# Side-chain replacements in a minibinder for a CPCC domain protein

The target is a cysteine-rich CPCC domain-containing protein from Rhodobacterales, and the sequence used here may be just one domain of it. Its site combines a largely hydrophobic helical surface with strand residues and acidic loops.

Target sequence: MSDKKPNISDMFVTLIAKMEARDLSGAKDIDGWFLCPCCQQPTLTEREEYETCPLCLWIDDGQDDGDADDLLPMSENEQTLTQARANFADHGDRFTADASRDAVVQTPARKAALRYLEEVRAGKPFDIEAFHTRLAKLEEHP

The starting design is a 73-residue minibinder that meets this site with two helices.

Starting sequence: SLEYLKERIARLEFDIKMLRQLIEDYEEAIKSGEGSKEELEKKLEVAKNHLKRVIKYYERIKKEKEIVEAALQ

The two are predicted to dock like this:
């Protein structure tokens, strides 16, 4: 009892319990685009389907505010949502600053998308079509 | 990178194996009459739905790896 540690099986049982408690039926969307839980931009077509957000690169495993501080077993992101949110706020993606340098190419398309959001935060009206035009360029790969 | 995709695939295969084992454990517990049948059936449903999502994601990652491998030839 005093020396019991979670094993792999216990971690998966815990994961199922957390998923059982999850309720995404009220998830916010803008024109049918769900908000990514990391960057909170309308980038996802569904919630909890492991879609990769094209902006912040969060892989949507269904985490949100209620379990943001959990490092989930089998996490494809290998970080808490809280950590990912802080990373996005700092430098525009979910990775640590060091990992971001190797994992994320700072293309003109990426800079333009982040700049657009900075302009919106400074007072520019948000235009979802303009935003998604920029996201489409992020998804192009040379 | 190809190494990143290979590593992700190996992790997903492990996760799928563990989820299948968990599902079997829930099914056996229900058959044997252990604990609350209603609670176990809820957990079984959640686990099966999660397994479906993980498998779907795994298949997408495998396709991405094949594309990268083809481009490197």
């Amino acid at each position: 009892m005093s020396d019991k540690k979670p094993n792999i099986s216990d971690m998966f049982v815990t994961l199922i319990a957390k998923m059982e408690a999850r309720d995404l039926s009220g998830a916010k969307d803008i024109d049918g685009w769900f908000l990514c839980p990391c960057c909170q931009q309308p980038t996802l077509t569904e919630r909890e389907e492991y879609e990769t957000c094209p902006l912040c690169l969060w892989i949507d495993d269904g985490q949100d505010d209620g379990d943001a501080d959990d490092l989930l077993p089998m996490s494809e992101n290998e970080q808490t949502l809280t950590q990912a949110r802080a990373n996005f706020a700092d430098h525009g993606d979910r990775f640590t600053a060091d990992a971001s340098r190797d994992a994320v190419v700072q293309t003109p398309a990426r800079k333009a998308a982040l700049r657009y959001l900075e302009e919106v935060r400074a007072g520019k009206p948000f235009d979802i079509e303009a935003f998604h035009t920029r996201l489409a360029k992020l998804e192009e790969h040379p | 990178s190809l190494e990143y995709l290979k590593e992700r695939i190996a992790r997903l295969e492990f996760d799928i194996k563990m989820l299948r084992q968990l599902i079997e454990d829930y099914e056996e517990a229900i058959k044997s009459g252990e604990g609350s049948k209603e609670e176990l059936e809820k957990k079984l449903e959640v686990a099966k739905n999660h397994l479906k999502r993980v498998i779907k994601y795994y298949e997408r990652i495998k396709k991405e790896k094949e594309i990268v491998e083809a481009a490197l030839q």

The target's helical surface includes F12, L15, I16, M19 and E20. Its strands supply Y50 and I59, while its loops present E48, E49, M74, S75, E76 and E78.

All structures and binding effects described here come from computation rather than measurement, and they may be mistaken. Each candidate is compared with the parent sequence, the best design up to that point.

## 1. R53->H

Replacing R53 with histidine in the binder's second helix is predicted to impair binding greatly. The arginine forms salt bridges with target E48 and E49 and a hydrogen bond to the backbone of E48. Histidine hydrogen-bonds to E49 and lies against target Y50, but makes neither salt bridge. Shorter and mostly uncharged, it seems a poor partner for this acidic loop. R53 stays.

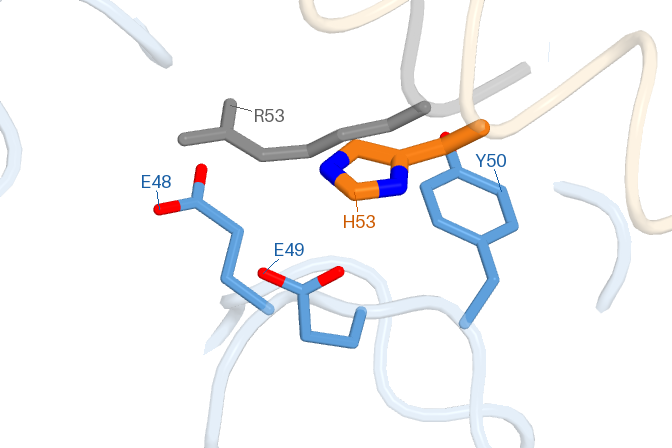
R53->H near target E48, E49 and Y50, with the old side chain in gray, the new one in orange and target residues in blue. Each close-up shows one of several predicted models, with close polar atoms joined by dashes; only those that persist from model to model count as bonds in the text.

## 2. R60->V

With R60->V, further along the second helix, the candidate ranks far worse. Arginine donates hydrogen bonds to the backbone of target E49 and Y50. Valine has no side-chain donor and only grazes E49. The binder also adopts a different pose, which suggests that these bonds help to position it. The replacement is dropped.

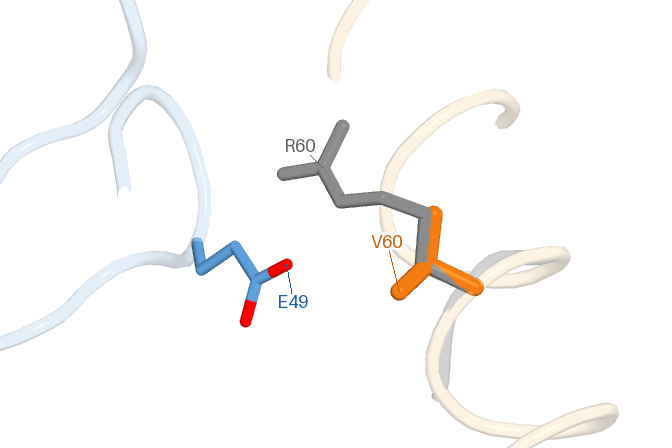
R60->V near target E49, with the old binder superimposed on the new pose.

## 3. V46->M

The second-helix replacement V46->M is inferior by the score. Valine sits against target I16, M19 and E20, whereas methionine keeps only the latter two. Binder L22 and A47 also lose I16, and R60 loses its bond to the E49 backbone, although binder H50 gains target L15. The longer side chain may disturb a fit that suits compact valine, which is retained.

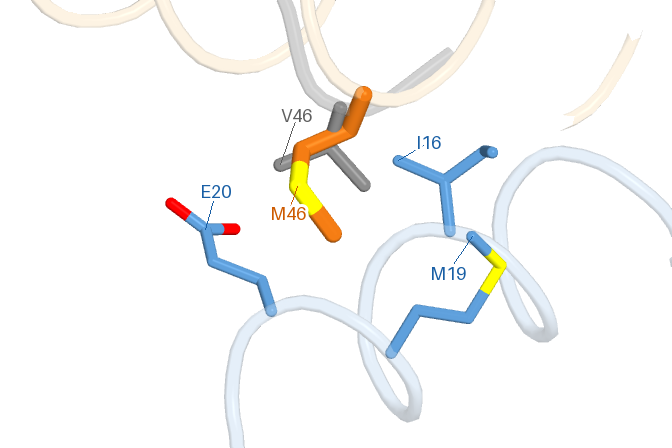
V46->M beside target I16, M19 and E20.

## 4. R11->K

In the first helix, R11->K is predicted to improve binding. Arginine forms salt bridges with target E76 and E78 and hydrogen-bonds to the backbone of S75. Lysine keeps the E76 bridge, bonds to the M74 backbone instead, and rests against both residues. Elsewhere, binder H50 gains target L15 and I16, while binder L22 loses I16.

The positive charge is conserved, so the benefit may come from how the slimmer side chain lets the helices settle. This candidate becomes the parent sequence.

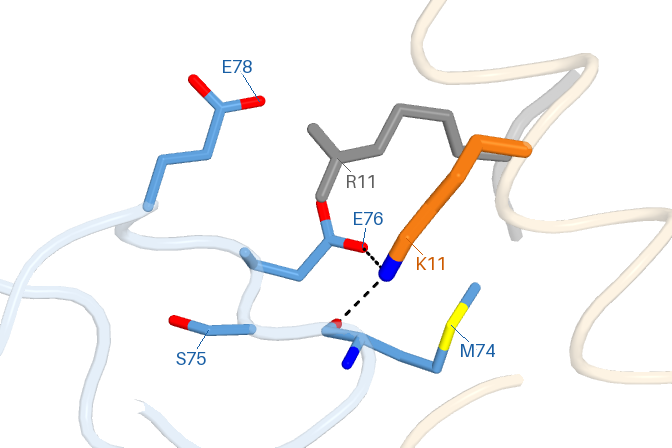
R11->K with target M74, S75, E76 and E78.

## 5. E28->K

Reversing a first-helix charge with E28->K leaves the ranking about the same. Neither side chain makes lasting contact with the target, which probably explains the indifference. Binder F14 loses its contact with target M74 at no evident cost. The parent sequence keeps E28.

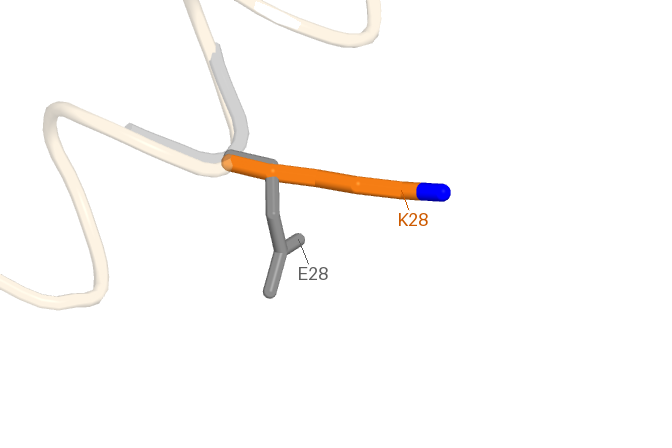
E28->K, with no target residue close enough to be drawn.

## 6. E39->A, E66->A and I67->K

Together, E39->A, E66->A and I67->K are neutral by the score. All three lie in the second helix, and none engages the target steadily before or after replacement. Making the binder more positive at these positions brings no apparent benefit, despite the acidic site. None is carried forward.

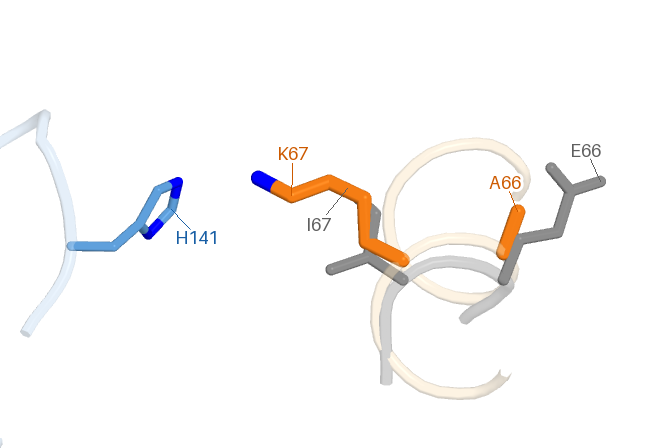
I67->K and E66->A, shown with target H141.

## 7. D25->Q

The first-helix replacement D25->Q is predicted to leave binding essentially unchanged. Aspartate has no stable partner on the target, and the longer, neutral glutamine merely brushes target S9. Binder L22 gains target V13, while R53 loses its packing against E49. Position 25 appears too peripheral to matter much, and D25 remains.

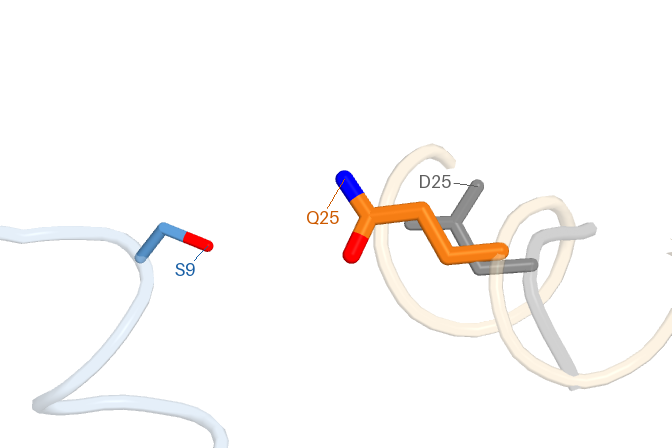
D25->Q near target S9.

## 8. L22->M, H50->Q and Y57->H

The candidate combining L22->M in the first helix with H50->Q and Y57->H in the second is superior by the score. Leucine 22 touches only target F12, whereas flexible methionine also reaches V13 and I16. At binder position 50, glutamine gives up histidine's contacts with target L15 and I16, keeps M19, adds M74 and hydrogen-bonds to target Y50. At position 57, histidine loses tyrosine's contact with target I59 but stays against Y50 and E76, adding a hydrogen bond to E76.

Nearby, binder F14, L19 and K43 gain packing, while K11 loses its hold on target M74 and its packing against E76. The new hydrogen bonds and broader hydrophobic coverage are plausible contributors, but this comparison cannot separate them. All three replacements enter the parent sequence.

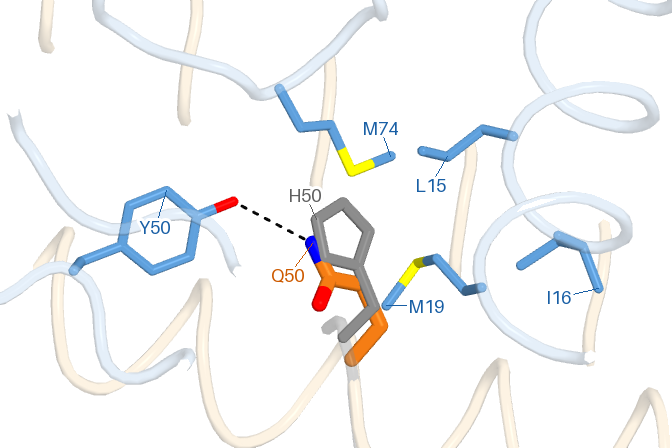
H50->Q among target L15, I16, M19, Y50 and M74.

## 9. D15->A, E39->A and H57->Y

Combining D15->A in the first helix with E39->A and H57->Y in the second gives a candidate that ranks far worse. Alanine 15 still touches target M74, as aspartate does, and position 39 remains out of contact. Tyrosine 57 keeps target Y50 but loses histidine's packing and hydrogen bond with E76, and the pose shifts.

Losing E76 may matter, but earlier parent sequences accommodate tyrosine here, and the simultaneous replacements prevent assigning blame. The candidate is set aside.

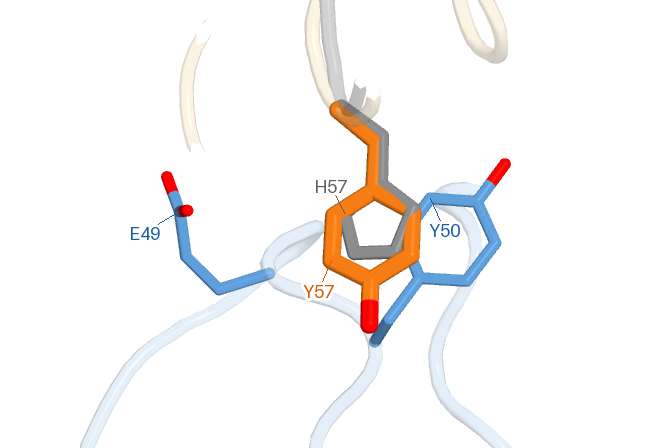
H57->Y near target E49 and Y50, with the old binder overlaid on the new pose.

## 10. Q50->H

Restoring histidine alone, Q50->H, is predicted to impair binding severely. Glutamine contacts target M19 and M74 and hydrogen-bonds to target Y50. Histidine touches M19 and Y50 but loses both the bond and M74. Binder L19 also loses M74, and new contacts with target F12 and E20 do not compensate.

This reversal isolates the value of glutamine in the present parent sequence, which keeps it. Its flexible amide probably reaches a bonding geometry that the rigid ring does not.

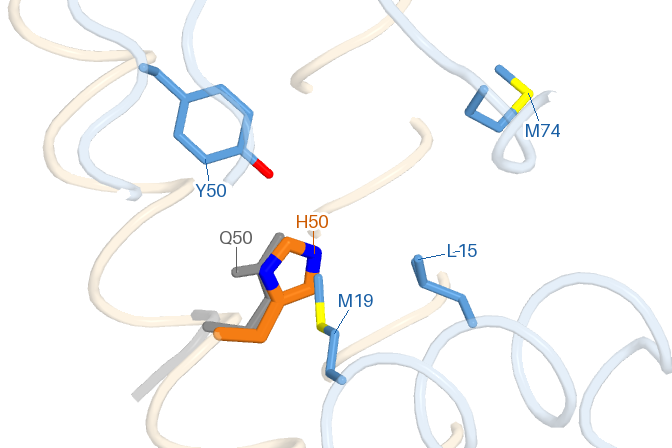
Q50->H with target L15, M19, Y50 and M74.

## 11. K11->R

Returning to arginine with K11->R makes little difference by the score. Lysine now makes only a glancing contact with target E78, while arginine forms a salt bridge to it. The contacts do not explain why that bridge brings no gain. Lysine's advantage in candidate 4 seems to depend on the surrounding residues, which have since changed. K11 stays.

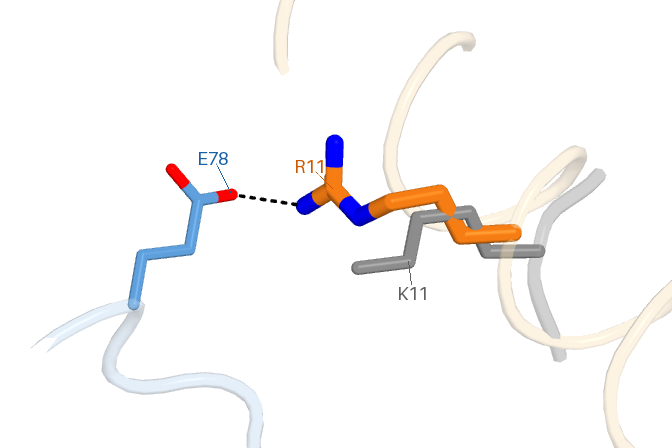
K11->R beside target E78.

## 12. D15->Y

With D15->Y in the first helix, the design ranks better. Aspartate touches only target M74, whereas tyrosine spans F12, L15 and M74. An aromatic ring plausibly suits this hydrophobic patch better than a carboxylate, and the replacement also removes a negative charge from the vicinity of the acidic loop.

Binder L12 gains target E76, and binder F14 gains M74. In exchange, binder L19 and Q50 lose M74, and R53 loses its bond to the E48 backbone. Y15 joins the parent sequence.

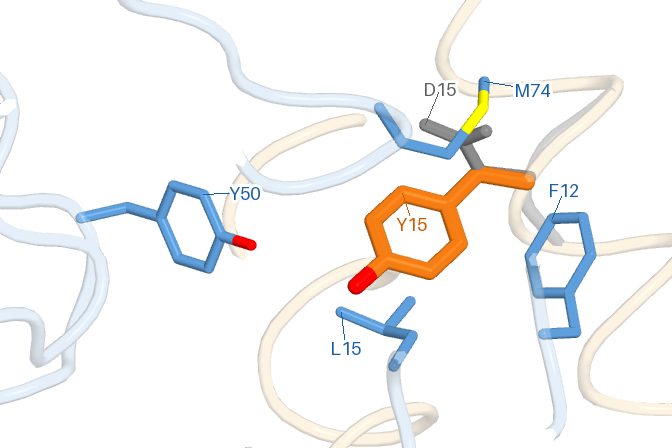
D15->Y among target F12, L15, Y50 and M74.

## 13. Q50->F

The replacement Q50->F is markedly inferior by the score. Phenylalanine keeps target M19 and adds L15 and M74, but cannot reproduce glutamine's hydrogen bond to target Y50. Binder V54 gains M74, while binder F14 loses target F12 and M74, and binder L12 loses E76.

Both rings tested against glutamine lose the same bond, suggesting that it is worth more than extra hydrophobic contact. Ring bulk may also displace neighbors. Q50 is retained.

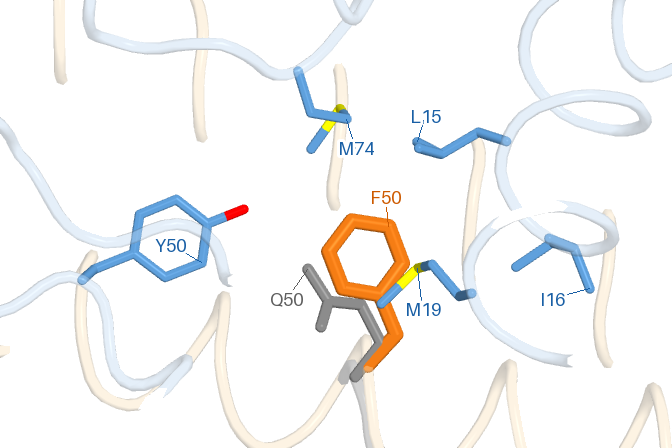
Q50->F with target L15, I16, M19, Y50 and M74.

## 14. Y15->V

Shrinking the side chain with Y15->V is predicted to impair binding. Valine keeps target F12 and M74 but falls short of L15. Binder Q50 regains M74, yet K11 loses its salt bridge with E78, F14 loses M74, and R53 loses target Y50. Hydrophobic character alone thus seems insufficient, and tyrosine's reach probably matters too. The parent sequence keeps Y15.

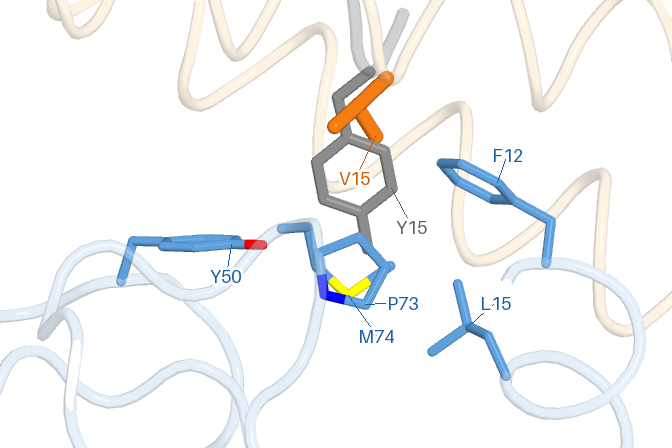
Y15->V near target F12, L15, Y50, P73 and M74.

## 15. Y26->F, H57->F and R60->Y

A candidate carrying Y26->F in the first helix and H57->F and R60->Y in the second ranks worse. Position 26 loses a marginal contact with target I16. Phenylalanine 57 keeps target Y50 and E76 and adds I59, but cannot hydrogen-bond to E76. Tyrosine 60 makes no steady contact, forfeiting arginine's bond to the E49 backbone.

Binder R53 gains polar interactions with E48 and E49, while some packing is lost elsewhere. The missing bonds at 57 and 60 offer a plausible explanation, although neither is isolated here. All three replacements are discarded.

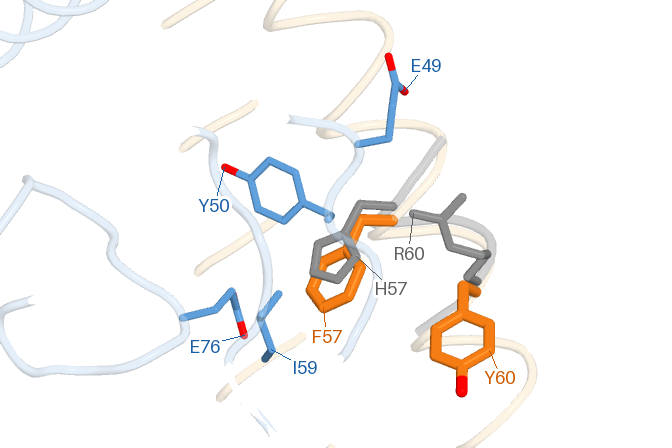
H57->F and R60->Y with target E49, Y50, I59 and E76.

## 16. K11->F, L12->M and L19->H

The first-helix replacements K11->F, L12->M and L19->H are far inferior by the score. In the parent sequence, K11 rests on target M74, bonds to the S75 backbone and forms a salt bridge with E78. Binder L12 meets E76, and binder L19 just reaches target I16.

The candidate cannot be placed reliably on the target, so its contacts are unknown. Removing a positive charge beside the acidic loop could contribute, as could a polar histidine near the hydrophobic surface. The parent sequence stands.

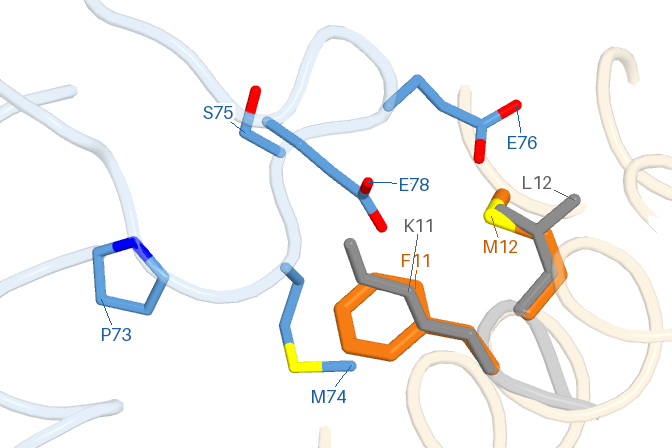
K11->F and L12->M near target P73, M74, S75, E76 and E78, with the candidate superimposed on the earlier design's pose.

## 17. M22->L

Restoring leucine with M22->L yields about the same rank. Methionine covers target F12, V13 and I16, while leucine touches I8 and I16. Either hydrophobic side chain appears adequate, suggesting that methionine may not be essential to the gain in candidate 8. M22 is kept.

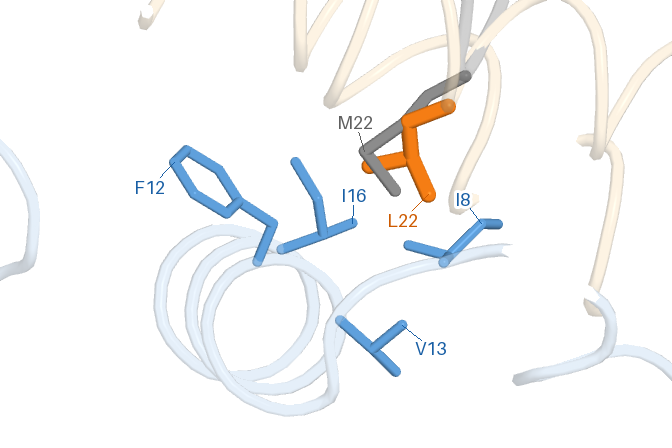
M22->L against target I8, F12, V13 and I16.

## The resulting design

The best design is candidate 12, which carries R11->K, D15->Y, L22->M, H50->Q and Y57->H. It ranks far better than the starting design, and its interface is predicted with confidence.

Final sequence: SLEYLKERIAKLEFYIKMLRQMIEDYEEAIKSGEGSKEELEKKLEVAKNQLKRVIKHYERIKKEKEIVEAALQ

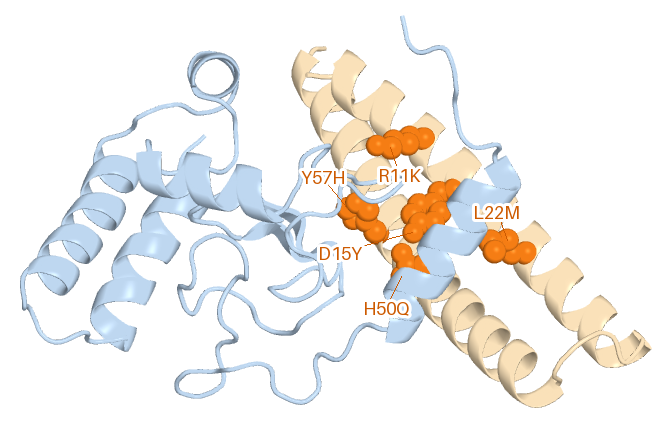
The final complex, with the target in pale blue, the binder in pale orange and side chains that differ from the start as orange spheres.

## What this target wants from a binder

The predictions favor hydrophobic coverage of the target's helical surface and M74. Binder F14, Y15, M18 and M22 provide it from the first helix, with tyrosine preferred to aspartate or valine at 15, and either methionine or leucine acceptable at 22. On the second helix, compact V46 suits target I16 and M19 better than methionine does.

Around target Y50 and the acidic loops, the models favor hydrogen-bonding and positive side chains. The clearest cases are binder Q50 for target Y50, R53 for E48 and E49, and R60 for the E49 backbone. H57 bonds to target E76, although its contribution is never tested alone. Lysine or arginine at binder position 11 can pair with E78. Binder R8, K43 and K56 add salt bridges to target E76, E20 and E49 respectively, but are not varied.

The predictions argue against histidine or phenylalanine at binder position 50 and against trading the arginines at 53 and 60 for shorter, uncharged residues. The charge changes tried away from the interface offer no predicted gain.